Designing a Minibinder Against Glutaredoxin

The target is a glutaredoxin from the Terrabacteria group, a member of a family of small redox proteins. Its site is a helix and nearby loops, where charged side chains surround a hydrophobic patch.

Target sequence: MKFYGSTECSRCRAAIAELDEAGTEYEFFDVIESKDNLKEFLQLRDSSALFDVARVEGRIGIPAFVKDNGELTLSISDVK

Starting binder, 77 residues: SKKEVAKMVKEAVRMLAFFKILLKMKGGLSKGVRDYLEAKKLVDEIVELDKKKEATPEKVDKVLEIIFKSIKELKKQ

Co-folded model of the target and the binder:
Amino acid sequence: MKFYGSTECSRCRAAIAELDEAGTEYEFFDVIESKDNLKEFLQLRDSSALFDVARVEGRIGIPAFVKDNGELTLSISDVK
Amino acid sequence: SKKEVAKMVKEAVRMLAFFKILLKMKGGLSKGVRDYLEAKKLVDEIVELDKKKEATPEKVDKVLEIIFKSIKELKKQ
Repeated sequence: MKFYGSTECSRCRAAIAELDEAGTEYEFFDVIESKDNLKEFLQLRDSSALFDVARVEGRIGIPAFVKDNGELTLSISDVK
Repeated sequence: SKKEVAKMVKEAVRMLAFFKILLKMKGGLSKGVRDYLEAKKLVDEIVELDKKKEATPEKVDKVLEIIFKSIKELKKQ
């Protein structure tokens, strides 16, 4: 499972702790530390209606999760 | 190819929009505002070059690097 976020984001840090406690395997993509990660995240963000509220409210939209089957979700309960 | 360059220009536009979001979240620091205005000027230039099919991948990639560097500097503030 892919986890797009930032260690500077408190919700992302909470999500890391929750996933680690649950024993869920994930690959963390810090979207601010890597240009390639940012470009990939922004393409997902631009092409998905899941980010409509974040776009309107001027929020980044992290944490964001992509399951192994390719499904994008903003809900940690979908990936635990 | 011209198609790949157009894709890169779209990436720069998205990254500039993201920079604006971060700048608002950080309260519009004076250096961040100056960096944003410079980045916007550079993106406007490559958008115009892309319309004329004169944009090069090297120039667009350099603009992408400048935007990303400014984003990282803003995060540190």

None of these binders has been made or tested, so every structure and binding effect is a prediction. Each variant is compared with the baseline, the best design so far. Swaps always name binder residues.

1. In binder helix 1, Met15 rests against target Leu38 and Lys39. In helix 3, Lys75 touches target Glu8 and Ile32 and pairs with Glu33. Is p.Met15Gln with p.Lys75His a stronger binder, a weaker binder, or no change? Result: A weaker binder, by prediction. No reliable bound arrangement emerges. Losing hydrophobic contact or a charge pair could each be responsible.

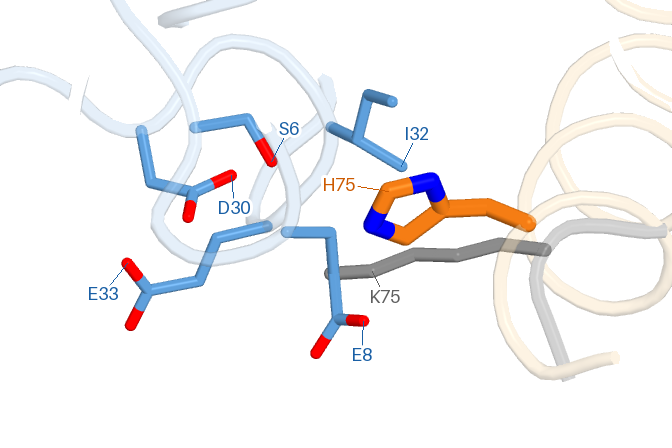
The p.Lys75His swap near target Glu8, Ile32 and Glu33, with the old side chain gray, the new one orange and target residues blue. Throughout, dashed lines are the polar contacts of just the one model drawn; the text counts only contacts that most of the models share.

2. Arg14, in binder helix 1, lies against target Leu42 and forms a salt bridge with Asp46. Does p.Arg14Gln strengthen or weaken the complex? Result: Neither; predicted binding is about the same, and the baseline stays. Gln14 still touches Leu42, and binder Met15 gains contact with target Lys35. The salt bridge appears dispensable here.

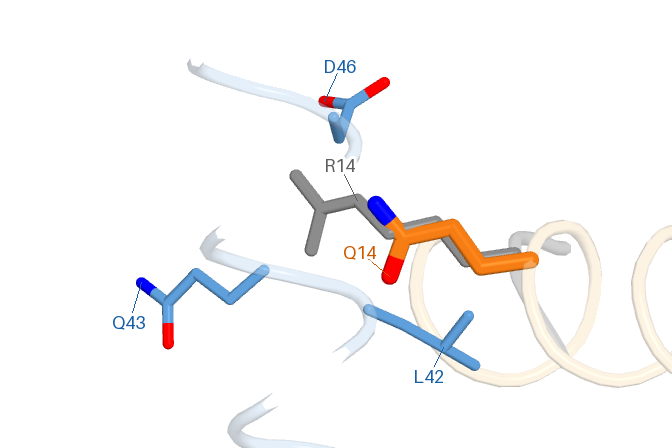
The p.Arg14Gln swap beside target Leu42, Gln43 and Asp46.

3. Phe68, in binder helix 3, nestles among target Ile32, Ser34, Lys35 and Leu38. Is p.Phe68Ile predicted to strengthen or weaken binding? Result: Predicted to weaken it greatly. The binder cannot be placed with confidence. Isoleucine is also hydrophobic, so the size and flat shape of the ring probably matter.

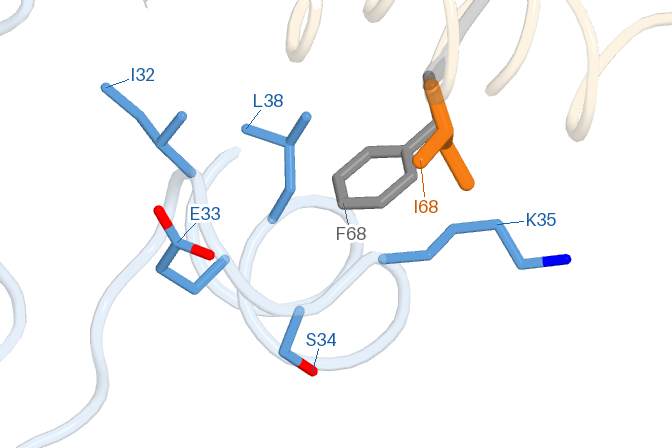
The p.Phe68Ile swap, overlaid on the baseline pose, near target Ile32, Lys35 and Leu38.

4. Leu64, in binder helix 3, only grazes target Lys35. Does p.Leu64Gln improve recognition of the target? Result: Yes, predicted recognition improves greatly, and this becomes the baseline. Gln64 hydrogen-bonds to target Lys39, while binder Met15 gains contact with Lys35. An amide likely suits these lysines better than a hydrocarbon that cannot accept a hydrogen bond.

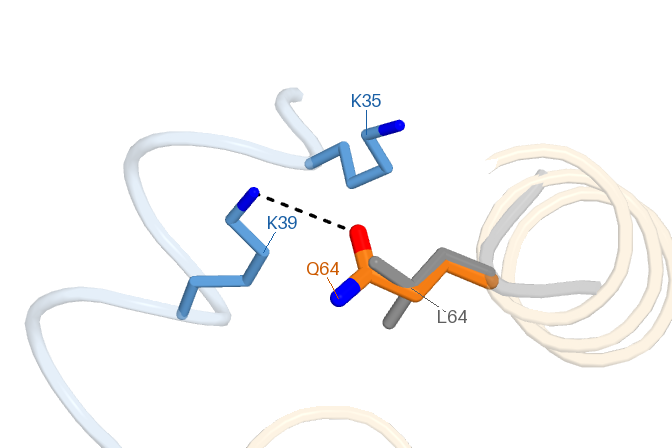
The p.Leu64Gln swap beside target Lys35 and Lys39.

5. Leu22, in binder helix 1, brushes target Ile60, while Phe68 covers the patch around target Ile32 and Leu38. Keep or toss p.Leu22Trp with p.Phe68Gln? Result: Toss; predicted binding is far worse. No dependable pose is found. Losing the phenyl ring is a plausible cause, though the bulky tryptophan may contribute.

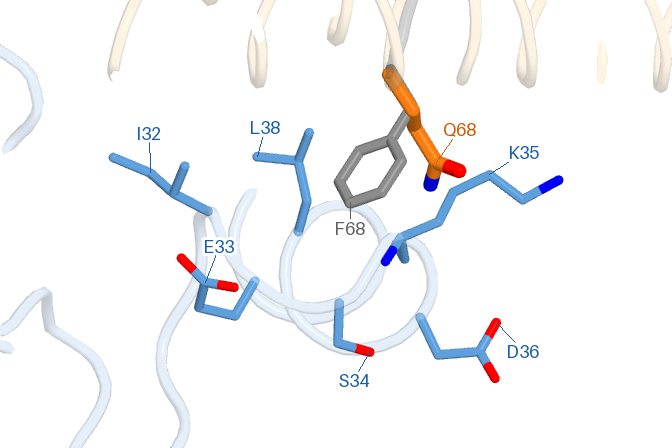
The p.Phe68Gln swap, overlaid on the baseline pose, near target Ile32, Lys35, Asp36 and Leu38.

6. Binder Phe68 spans target Ile32, Ser34, Lys35 and Leu38. Does p.Phe68Gln alone give a stronger binder, a weaker binder, or no change? Result: A far weaker predicted binder. Its placement is again uncertain. This swap is damaging without any change at position 22, probably because a flexible amide cannot reproduce the ring's packing.

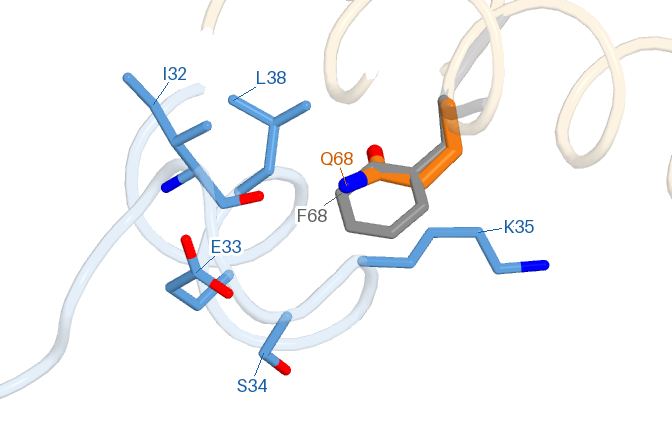
The lone p.Phe68Gln swap, overlaid on the baseline pose, near target Ile32, Ser34 and Leu38.

7. Binder Met15 and Phe68 both touch target Lys35 and Leu38, from different helices. Does p.Met15Asp with p.Phe68His strengthen or weaken the complex? Result: It greatly weakens the modelled complex. No convincing pose remains. Both swaps bring polar groups to a hydrophobic contact, which is probably costly, but their shares cannot be separated.

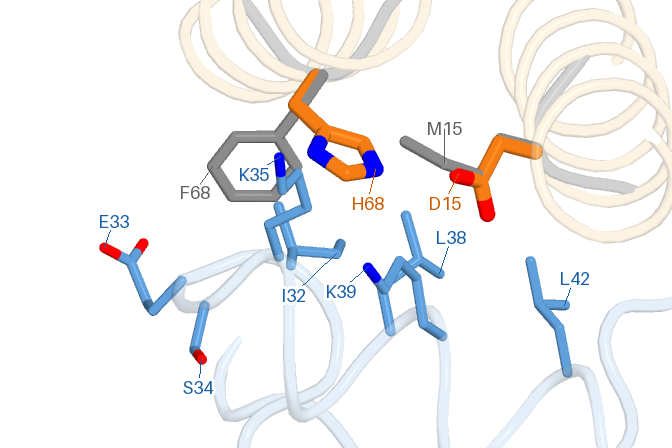
The p.Phe68His and p.Met15Asp swaps, overlaid on the baseline pose, near target Ile32, Lys35, Leu38 and Lys39.

8. Binder Leu22 lightly touches target Ile60, and Phe68 sits against target Ile32, Ser34, Lys35 and Leu38. Is p.Leu22Val with p.Phe68Trp predicted to strengthen or weaken binding? Result: Predicted to weaken it greatly. Trp68 keeps those partners and adds target Glu33, while Val22 makes no lasting contact. The larger ring may fit poorly, or valine, which is shorter and less suited to helices, may be at fault.

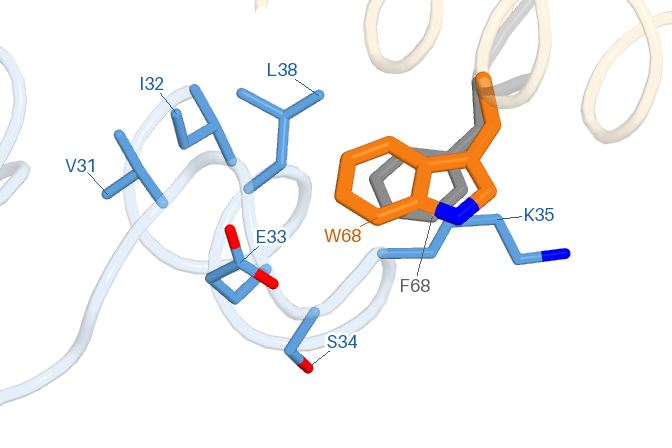
The p.Phe68Trp swap among target Ile32, Glu33, Lys35 and Leu38.

9. Ile21, in binder helix 1, meets target loop residues Gly58 and Arg59. Glu65, in helix 3, lies along target Lys35 and pairs with its charge. Does p.Ile21Leu with p.Glu65Asp improve recognition? Result: Yes, predicted recognition improves, and both swaps join the baseline. Leu21 touches target Gly58 and Ile60, while Asp65 keeps only the salt bridge. Reaching hydrophobic Ile60 may help, but neither swap is tested alone.

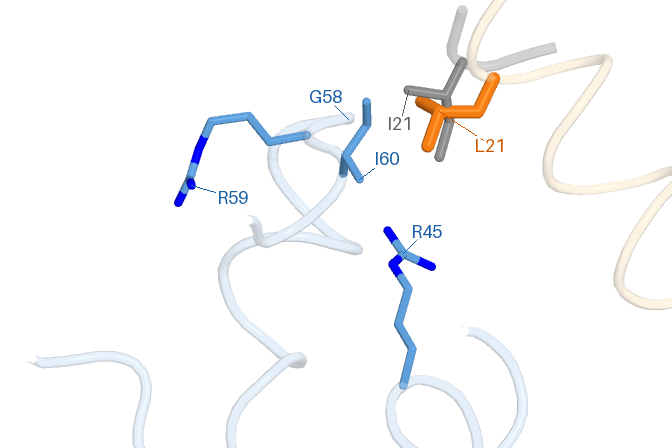
The p.Ile21Leu swap near target Gly58, Arg59 and Ile60.

10. Lys53 sits in a binder loop and has no persistent target contact. Keep or toss p.Lys53Gly? Result: Either; predicted binding is about the same, and the baseline retains lysine. Gly53 does not engage the target either, which likely explains the indifference.

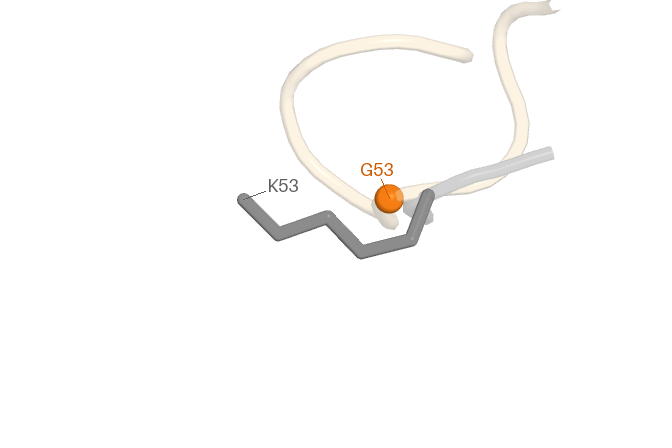
The p.Lys53Gly swap, with no target residue close enough to draw.

11. In binder helix 3, Gln64 hydrogen-bonds to target Lys39 and Ile71 skims target Leu38. Is p.Gln64Tyr with p.Ile71Val stronger, weaker, or unchanged? Result: Far weaker, as computed. Tyr64 leans on target Lys35 and Lys39 without the hydrogen bond, and binder Met15 loses contact with both. Val71 still skims Leu38. The ring may disturb the lysines, although the valine could also contribute.

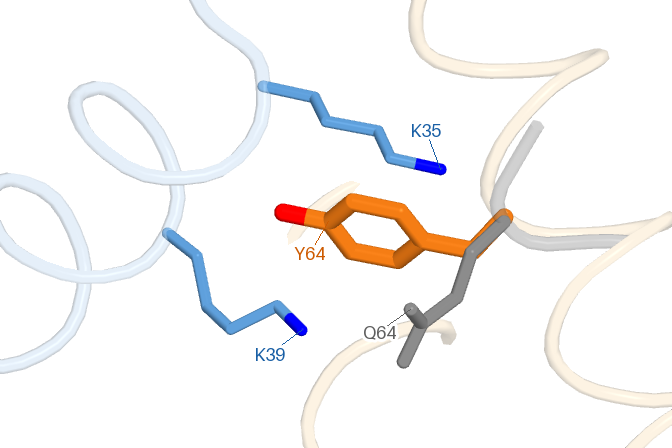
The p.Gln64Tyr swap beside target Lys35 and Lys39.

12. Binder Arg14 contacts target Leu42 and Asp46, while Asp61, in helix 3, forms a salt bridge with target Lys35. Does p.Arg14Phe with p.Asp61Tyr strengthen or weaken the complex? Result: It sharply weakens the predicted complex. The bound arrangement is uncertain. Since variant 2 tolerates losing the Arg14 salt bridge, the loss of Asp61 or the added aromatic bulk seems a likelier cause.

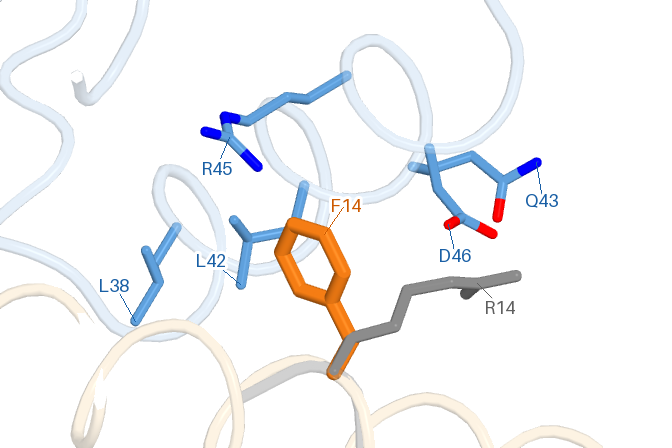
The p.Arg14Phe swap, overlaid on the baseline pose, near target Leu42, Gln43 and Asp46.

13. Glu11, in binder helix 1, pairs with target Lys39, as Asp61 does with target Lys35. Is p.Glu11Trp with p.Asp61Tyr predicted to strengthen or weaken binding? Result: Predicted to weaken it greatly. No trustworthy pose emerges. Removing acidic partners from both lysines probably spoils the charge match, though neither swap is isolated.

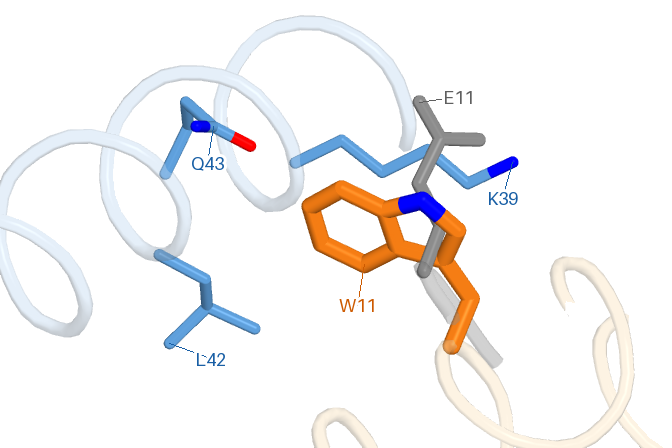
The p.Glu11Trp swap near target Lys39, Leu42 and Gln43.

14. Binder Phe68 now touches the target from Ile32 through Lys35, plus Leu38. Does p.Phe68Leu improve recognition? Result: No, predicted recognition worsens. Leu68 reaches only Ser34 and Lys35. Binder Ile71 picks up target Ile32, and binder Lys72 trades its salt bridge with target Glu33 for a hydrogen bond to that residue's backbone. These adjustments apparently cannot replace the ring's coverage.

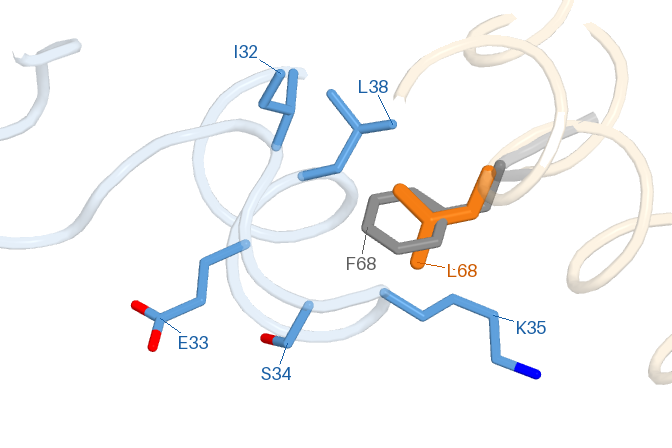
The p.Phe68Leu swap among target Ile32, Ser34, Lys35 and Leu38.

15. Binder Gln64 hydrogen-bonds to target Lys39, and Asp65 pairs with target Lys35. Keep or toss p.Gln64Glu with p.Asp65Glu? Result: Toss; predicted binding worsens. Glu64 forms salt bridges with both lysines, and Glu65 packs and pairs with Lys35, so the contacts do not explain the decline. Crowding acids together or stripping their water may cost more than the new bridges return.

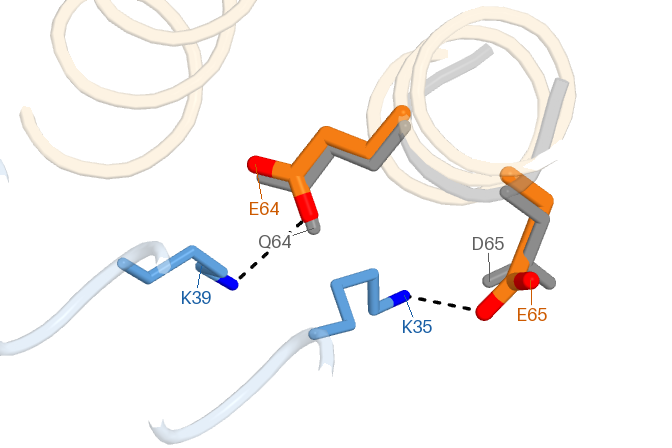
The p.Gln64Glu and p.Asp65Glu swaps beside target Lys35 and Lys39.

16. Binder Arg14 meets target Leu42 and Asp46, and Leu22 now rests on target Ile60. Is p.Arg14Tyr with p.Leu22Val stronger, weaker, or unchanged? Result: Far weaker, by prediction. Tyr14 keeps both partners, with a hydrogen bond replacing the salt bridge to Asp46. Val22 only grazes target Ile32 and Ile60, binder Met15 loses target Lys35 and Lys39, and several polar contacts rearrange. Valine is a suspect shared with variant 8, but it is never tested alone.

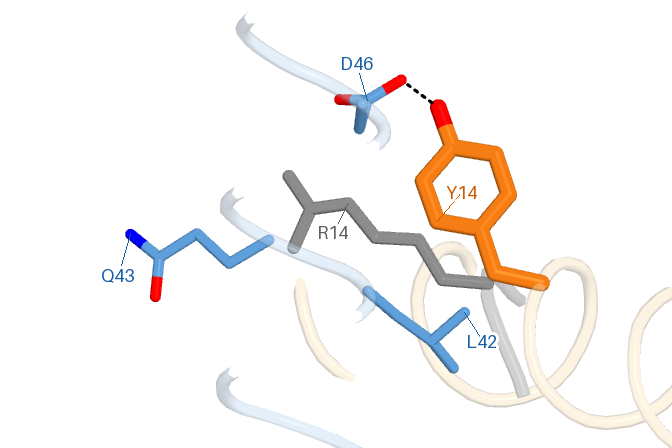
The p.Arg14Tyr swap beside target Leu42, Gln43 and Asp46.

17. Binder Lys75 touches target Ile32 and now forms a salt bridge with Glu8. Does p.Lys75Ala strengthen or weaken the complex? Result: It strengthens the predicted complex and is kept. Ala75 still touches Ile32, binder Lys76 pairs with target Glu8 and Glu33, and binder Ile71 settles against target Leu38. Small, helix-favoring alanine may allow a closer fit while its neighbor takes over the charge pairing.

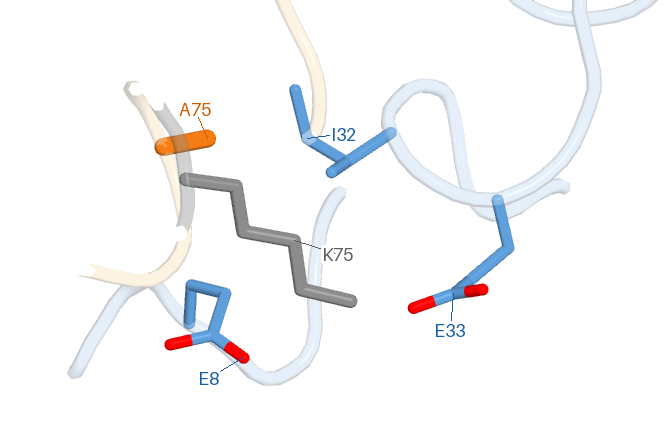
The p.Lys75Ala swap near target Glu8, Ile32 and Glu33.

Variant 17 is the best design overall. It carries p.Ile21Leu, p.Leu64Gln, p.Glu65Asp and p.Lys75Ala, has a confidently modelled interface, and is predicted to bind far better than the start.

Final sequence: SKKEVAKMVKEAVRMLAFFKLLLKMKGGLSKGVRDYLEAKKLVDEIVELDKKKEATPEKVDKVQDIIFKSIKELAKQ

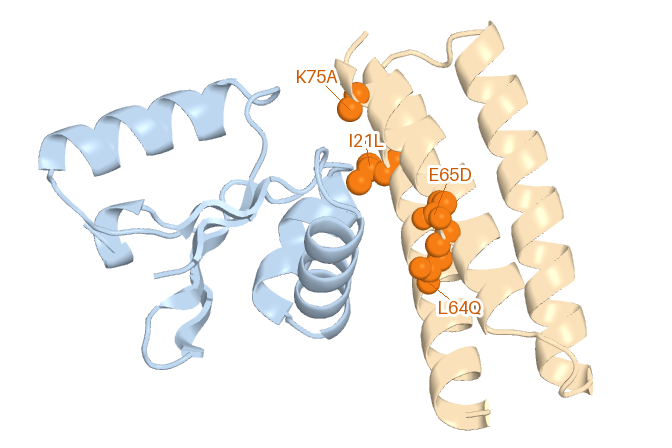
The whole final complex, with the target pale blue, the binder pale orange and side chains that differ from the start as orange spheres.

The predictions favor a hydrophobic center built around binder Phe68, which covers target Ile32 and Leu38. Isoleucine, leucine and glutamine each do worse there, as do histidine and tryptophan in paired swaps. Binder Met15, Phe18, Leu21 and Met25 extend this surface across target Leu38, Leu42 and Ile60, although positions 18 and 25 are never varied.

Around that center, the favored binder meets target Lys35 and Lys39 with a neutral amide at position 64 and acids at 11, 61 and 65. It has a small residue at 75, leaving Lys72 and Lys76 to pair with target glutamates, and it accepts arginine or glutamine at 14. On the less certain evidence of paired swaps, the predictions discourage polar residues at 15, valine at 22, another acid at 64, and aromatic rings at 11, 14, 61 or 64.